# Reading a nanobody interface with a nuclear transport factor 2-like protein

Our starting design was a 122-residue nanobody, modelled against a nuclear transport factor 2-like protein from Protostomia, possibly one domain of a longer chain. Every structure and binding effect here came from calculation rather than experiment.

Target: MAYNPQFSDIGSQFVQAYYQAYEAAANPEDRAVKLAGFYHDTCFFTFEDFAAQGKEAILNKIKSLPITKIAHNVTKCDCQPMADGGVIVMIIGQLKTDDDPPMPYAHTFILKADSNSFFIAHEFFRLCVHNF

Starting nanobody: QVQLQESGGGLVQAGGSLRLSCAKSGRDDGVIKMGWFRQAPGKEREFVAAIIYPFGSTNYADSVKGRFTILRDKGMNTAYLQMNSLEPEDTAVYYCAAAVLLEVNGEQEVFWGQGTQVTVSS

Here is the predicted structure of the unmutated complex.
């Protein structure tokens, strides 16, 4: 067990690749296709009040989201190394979807190594909405 | 500036259904979330349901889960509360709420409707 000294670069490059794939999708079905390689069957996923484990359930949720155009404006991307070589990534930023107003959001990944790449082991996504 | 107008309240028999509507008007501020609250006589206002506009994510109070459905129109000016299998305990004034992201300072502010009475008789 060892900390990965390149945790910050790994986390930042992962986020860039993930959001690029997310945003490049032409429609919700294409988005699930473009994101499939980031997830494994062991992944835990929380998206707002939806929670699931497993690649199929996660991709079905992503496909169900009624958005076509999306842009992530990252304000901060904080990374920390884990004792097993994984990377914790915490993001805050603003999200623009279709004709909706820009929305603050928080996004967290826990990345684990798999051969020569990293996959999502845990993910949290939440719009930062107050009051109710 | 931002105004919310509820409609659809009334008297209904237990087991019946009712659909509340909430229309937003006024300034062209960005609605990020709409919700429904209710207040029965002698009780505090309680959360019923909410929907977040970008994704359509929903959240419900346990007491209404499976019976009530919050919906939005695609123009994002109106939210609905479909209430099925109504019980006398659902009797209350129902208030619409909208959370708006204010462009002037980036704060989130909540606007409330005047309320609409729902009465469920046995």
């Amino acid at each position: 067990m060892a900390y990965n000294p390149q945790f910050s670069d790994i986390g930042s490059q992962f986020v860039q690749a993930y959001y690029q794939a997310y945003e490049a999708a032409a429609n919700p079905e294409d988005r699930a296709v473009k994101l499939a390689g980031f997830y494994h069957d062991t992944c835990f996923f929380t998206f707002e009040d939806f929670a699931a484990q497993g690649k199929e359930a996660i991709l079905n949720k992503i496909k169900s989201l009624p958005i076509t155009k999306i842009a992530h404006n990252v304000t901060k991307c904080d990374c920390q190394p884990m004792a097993d070589g994984g990377v914790i990534v915490m993001i805050i930023g603003q999200l623009k979807t279709d004709d909706d107003p820009p929305m603050p959001y928080a996004h967290t990944f826990i990345l684990k190594a798999d051969s020569n790449s990293f996959f999502i082991a845990h993910e949290f996504f939440r719009l930062c909405v107050h009051n109710f | 500036q931002v105004q919310l107008q509820e409609s659809g309240g009334g008297l209904v028999q237990a087991g019946g259904s009712l659909r509340l509507s909430c229309a937003k008007s006024g300034r062209d501020d960005g609605v990020i979330k709409m919700g429904w609250f209710r207040q029965a006589p002698g009780k505090e206002r309680e959360f019923v349901a909410a929907i977040i506009y970008p994704f359509g994510s929903t959240n419900y109070a346990d007491s209404v889960k499976g019976r009530f459905t919050i919906l939005r129109d695609k123009g994002m000016n109106t939210a609905y509360l479909q209430m099925n299998s109504l019980e006398p305990e659902d009797t209350a004034v129902y208030y619409c709420a909208a959370a708006v992201l204010l462009e002037v300072n980036g704060e989130q502010e909540v606007f409330w409707g005047q309320g609409t009475q729902v009465t469920v008789s046995s």

Residues are numbered sequentially along each chain, not by an antibody scheme.

The nanobody sat on two main features. From CDR2, F55 reached into a largely hydrophobic pocket formed by the target's F47, L65, I67, L95, T97, F125 and L127. In return, the target's terminal F132 lay among the binder's K33, F37, A50, A97, A99 and V110. Nearby, binder Q108 hydrogen-bonded to the backbone of target C128 and H130, while binder I32 rested on target P101 and M103.

Each mutant was compared with the template, meaning the best design up to that point.

## 1. I32T, F55L and L101S

Together, I32T, F55L and L101S gave a predicted loss. In the template, I32 met the target's P101 and M103, F55 occupied the pocket, and L101 grazed target P102. The mutant could not be placed reliably, so there were no new contacts to read. All three substitutions removed hydrophobic surface, but their effects could not be separated. We kept the starting design.

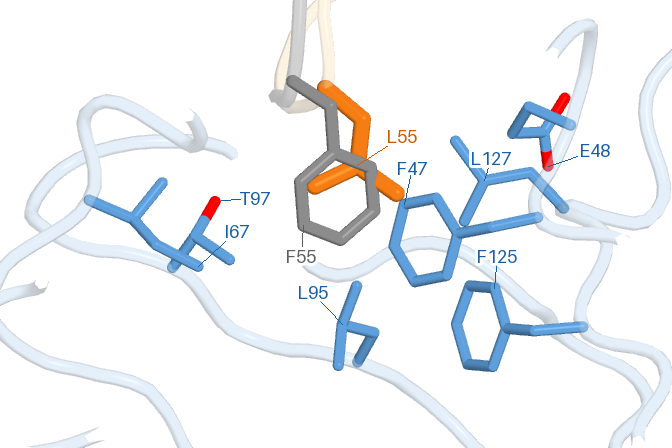
F55L is shown beside target F47, I67, L95 and F125, with the old side chain gray, the new one orange and the target's residues blue. Only one of the repeated predictions is pictured each time, with dashes for its possible hydrogen bonds; some don't hold up in repeat predictions, and the text doesn't count them.

## 2. S57V and A99L

S57V with A99L was expected to help, and this mutant became the template. Binder position 57 touched target E48 as either serine or valine. In CDR3, A99 had reached only target F132, whereas leucine also met V129 and N131. Fuller packing around the target's tail was a plausible explanation, although neither substitution was tested alone.

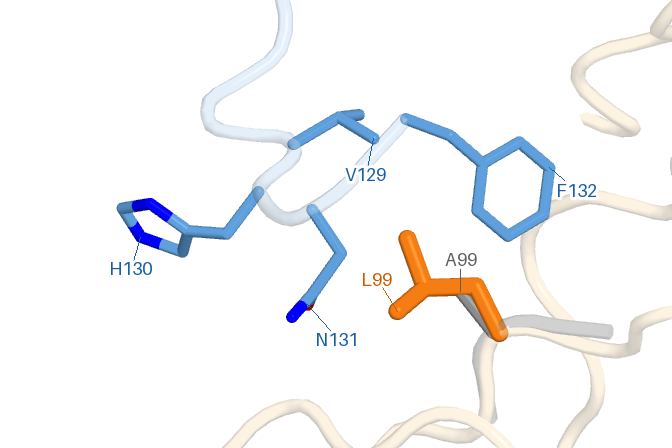
A99L is shown with target V129, H130, N131 and F132.

## 3. Q108R

Q108R brought a predicted loss and was dropped. Glutamine had hydrogen-bonded to the backbone of target C128 and H130 and lain against V129 and H130. Arginine kept only the bond to C128, and the binder's L99 and V110 both lost touch with target N131. The longer, charged side chain apparently fitted this stretch less well.

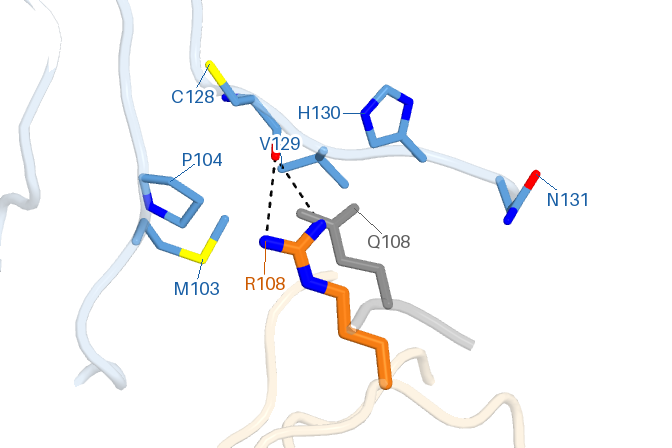
Q108R is shown near target C128, V129, H130 and N131.

## 4. P54N

For P54N, the prediction was essentially unchanged, so the template stood. This CDR2 proline had rested on target M103 and L127. Asparagine kept M103, gave up L127, touched D100 and hydrogen-bonded to T97. Elsewhere, binder K74 gained a salt bridge to target D100, but binder I32, F55 and V57 each lost some packing. The gains and losses seemed to cancel.

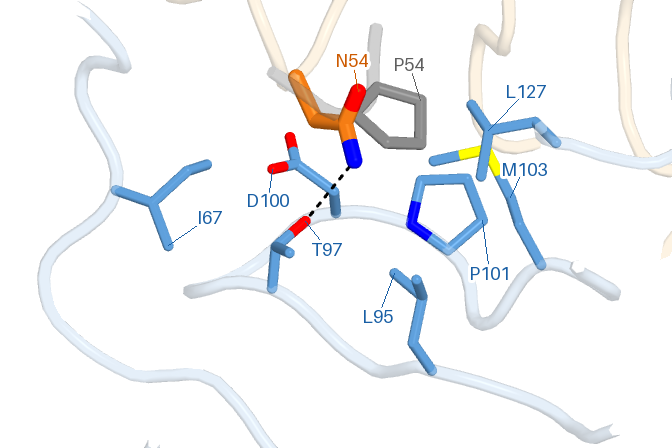
P54N is shown among target T97, D100, M103 and L127.

## 5. I32W, V57A and A98G

The combination of I32W, V57A and A98G was expected to hurt badly, and we set it aside. Beforehand, I32 had met target P101 and M103, V57 had touched E48, and A98 had skimmed F132. No dependable arrangement emerged for the mutant. Tryptophan might have crowded the interface, or glycine loosened the base of CDR3, but we could not tell.

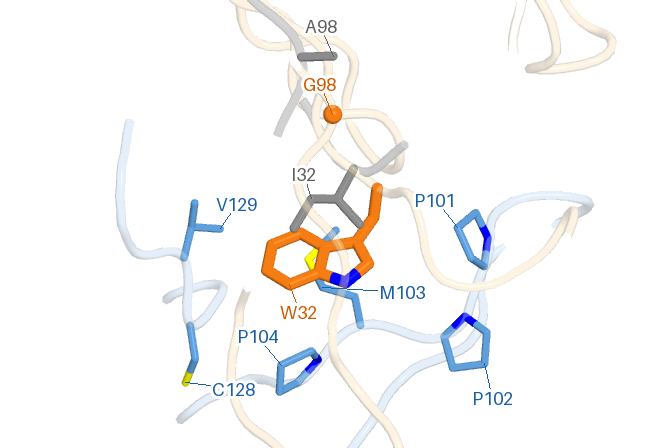
I32W and A98G are shown with target P101, M103, V129 and their neighbours.

## 6. G56N

A predicted gain came from G56N, which we carried forward. The glycine, next to F55 in CDR2, had made no lasting contact. Asparagine lay against target P66, and binder I52 picked up target V129. Adding a side chain here probably extended the interface along the pocket's rim.

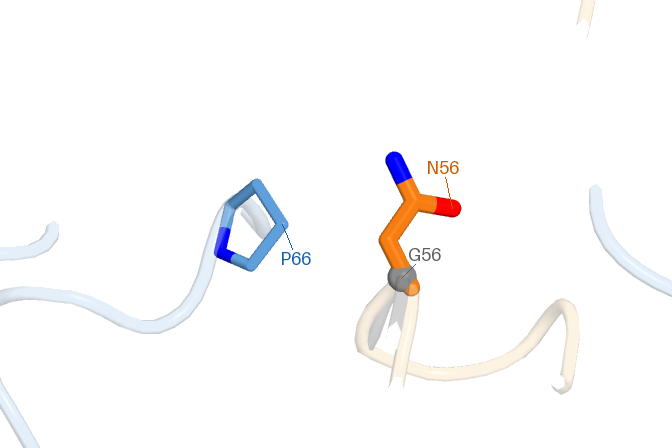
G56N is shown next to target P66.

## 7. P54A

P54A was also expected to help, and it joined the template. Alanine met the same target residues as proline, M103 and L127, while the neighbouring binder Y53 gained contact with target D100. Perhaps alanine let the loop settle while preserving the nonpolar contact with L127 that asparagine had given up.

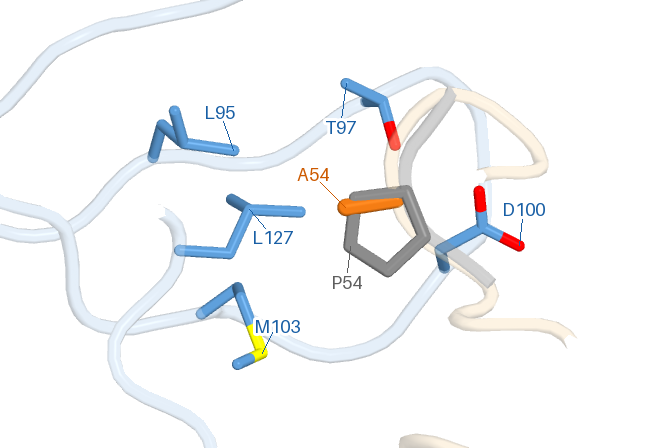
P54A is shown with target D100, M103 and L127.

## 8. L101W

With L101W we saw a predicted loss, and the template kept its leucine. That CDR3 residue had only brushed target P102 and P104. Tryptophan found no consistent partner, and binder Y53 lost target D100. In this setting, the larger ring seemed to add bulk without adding packing.

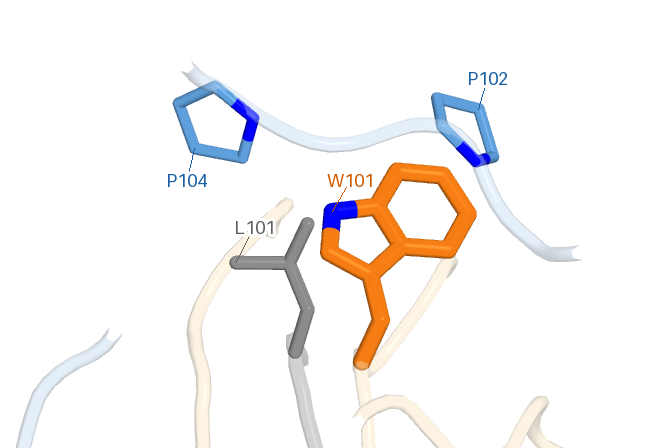
L101W is shown near target P102 and P104.

## 9. Q108I

Q108I was expected to hurt and was not adopted. An isoleucine side chain cannot form hydrogen bonds, so those to the backbone of target C128 and H130 disappeared, leaving only a glancing contact with N131. Binder I32 and L101 gained packing on target P101 and P102, respectively, but apparently too little to compensate.

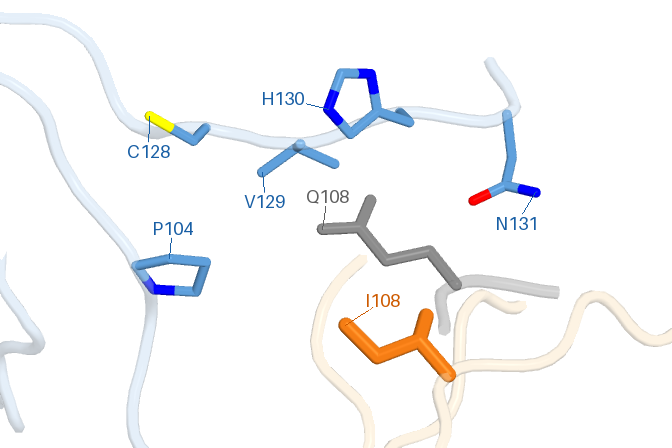
Q108I is shown alongside target C128, H130 and N131.

## 10. F55L

On its own, F55L produced a large predicted loss, so phenylalanine stayed. In this template its ring reached target I70 as well as the original pocket residues. Leucine retained F47, I67, L95, T97, F125 and L127 but lost L65 and I70, while binder I32 gained target V129. Being hydrophobic was evidently not enough: the pocket seemed to need the ring's reach and flat shape.

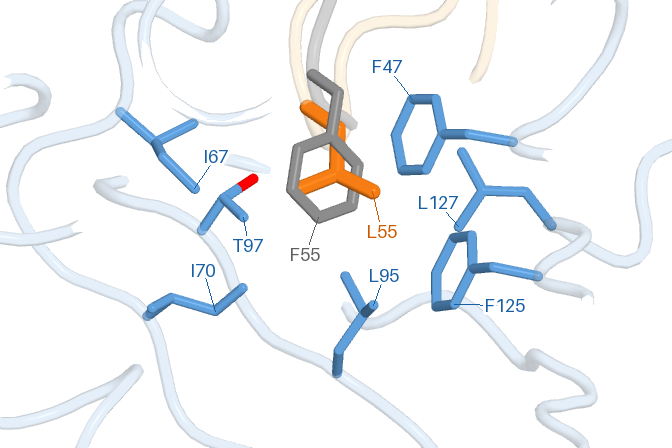
F55L is shown in the pocket with target F47, I67, I70, L95, F125 and L127.

## 11. N59D

N59D left predicted binding about where it was, and we retained asparagine. In CDR2, N59 had hydrogen-bonded to target D49, whereas aspartate placed one negative charge near another. We might have anticipated a penalty, and the contacts did not explain its absence.

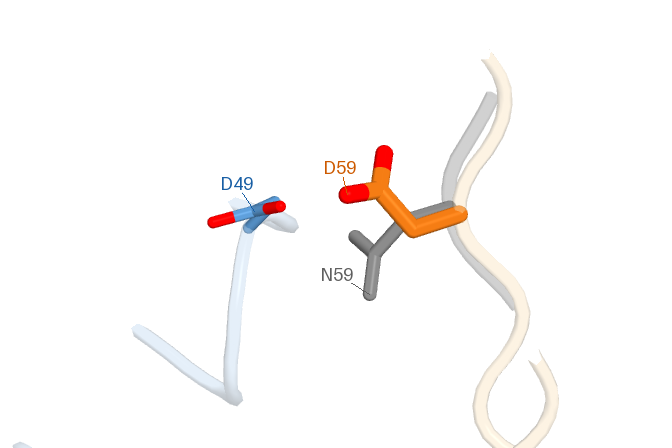
N59D is shown beside target D49.

## 12. F55M

The result for F55M was a predicted loss, leaving the template intact. Methionine kept much of the pocket and made a backbone hydrogen bond to target T97, but, like leucine, it missed L65 and I70. Some packing was gained elsewhere, while binder K33 lost target V129 and binder A54 lost target L127. A flexible chain appeared to be an incomplete stand-in for the ring.

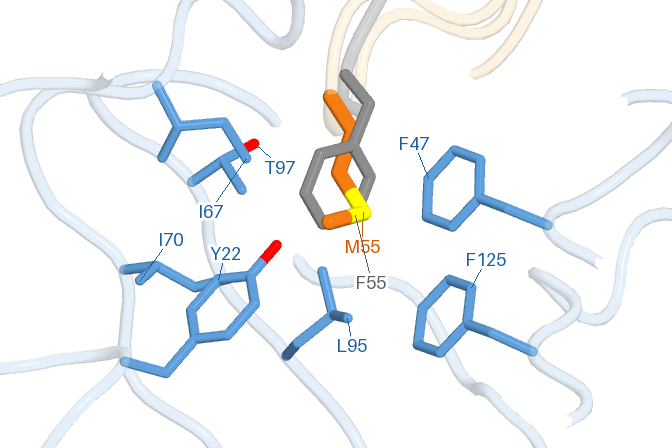
F55M is shown among target F47, I67, I70, L95, T97 and F125.

## 13. M34L, F55W and N59K

M34L, F55W and N59K together led to a large predicted loss and were discarded. Binder position 34 hardly met target F132 before or after. Tryptophan kept all of phenylalanine's partners and added target E48. Lysine lost asparagine's hydrogen bond and only skimmed target D49, despite the opposite charges. Binder I52 and Y53 lost contacts, although I32 and L99 gained target V129. An oversized ring may have displaced CDR2, but this mutant could not isolate the cause.

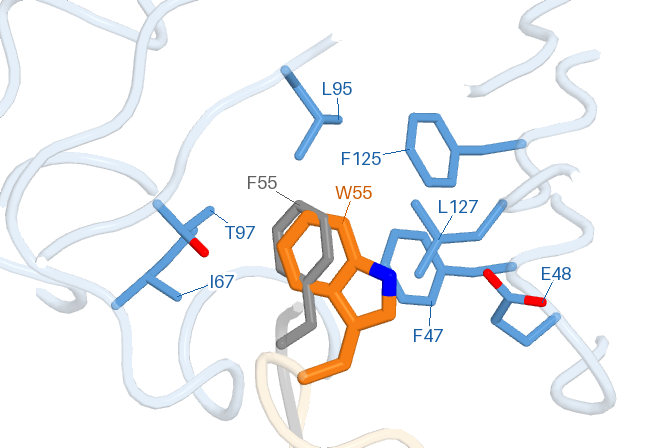
F55W is shown with target F47, E48, I67, L95, F125 and L127.

## 14. V31I, L101W and Q108I

Combining V31I, L101W and Q108I gave a predicted gain and a new template. Binder position 31 still only grazed target P101. W101 now lay against target P101 and P102, where leucine had made only light contacts. I108 gave up glutamine's backbone hydrogen bonds and settled on target P104. The binder's CDR2 also gained packing on target E48, D49 and D100, although binder K33 and I52 lost target V129, and binder Y53 lost D100.

Remember that L101W and Q108I had each been expected to hurt alone. Together, and with V31I, they may have repositioned CDR3 against the target's prolines, which suit aromatic and aliphatic partners. No single substitution could take the credit.

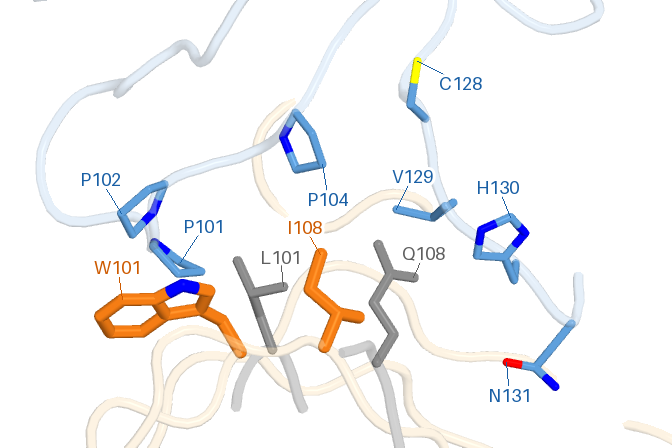
Q108I and L101W are shown with target P101, P102, P104 and the stretch from C128 to N131.

## 15. G30Q and I32L

G30Q with I32L was expected to hurt substantially and was not kept. Locally, CDR1 gained contact: Q30 rested on target P101, which glycine had scarcely reached, and L32 met P101 as well as isoleucine's partner, M103. But in the binder's CDR3, W101 lost target P102, I108 lost P104 and V110 lost N131. One loop's extra packing seemed to come at the other's expense.

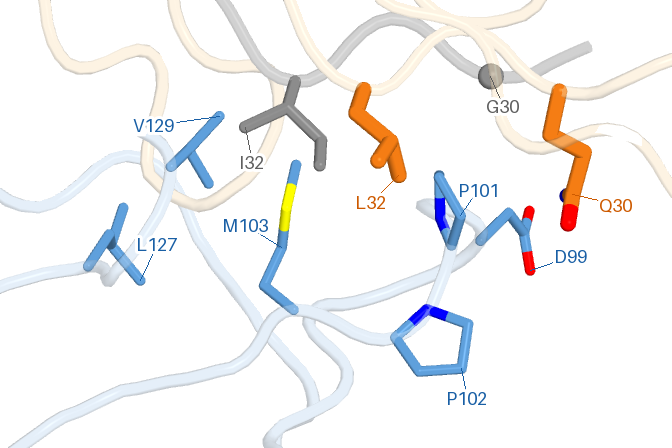
I32L and G30Q are shown near target P101, P102 and M103.

## The design we ended with

The best design was mutant 14, carrying V31I, P54A, G56N, S57V, A99L, L101W and Q108I. Its predicted binding was far better than the starting design's, and its interface was modelled with confidence.

Final nanobody: QVQLQESGGGLVQAGGSLRLSCAKSGRDDGIIKMGWFRQAPGKEREFVAAIIYAFNVTNYADSVKGRFTILRDKGMNTAYLQMNSLEPEDTAVYYCAALVWLEVNGEIEVFWGQGTQVTVSS

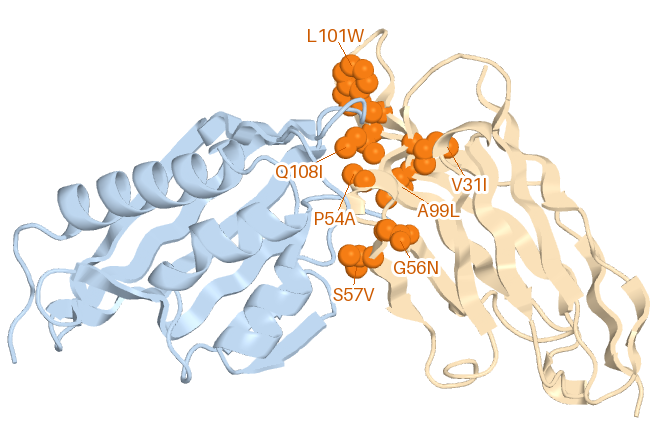
The final complex is shown with the target pale blue, the binder pale orange and the side chains that differ from the start as orange spheres.

So what did this target want? The predictions favored phenylalanine at binder position 55, against target F47, I67, F125 and L127. Beside it, they favored a small alanine at 54 and an asparagine at 56 to meet target P66. Target F132 was held by a mostly nonpolar cradle of binder F37, A50, A97 and L99, with K33 bonding to its backbone. Around the edge, binder N59 hydrogen-bonded to target D49, and binder K74 paired with target D99 and D100, although the value of these polar contacts was not established.

For the target's prolines at 101, 102 and 104, the predictions favored binder W101 and I108, but only as a set with I31. Otherwise, position 108 did best as a glutamine bonding to the target's backbone. They argued against leucine or methionine at 55 and arginine at 108. They also suggested caution with tryptophan at 55 and with replacing I32, though those changes were only ever tested alongside others.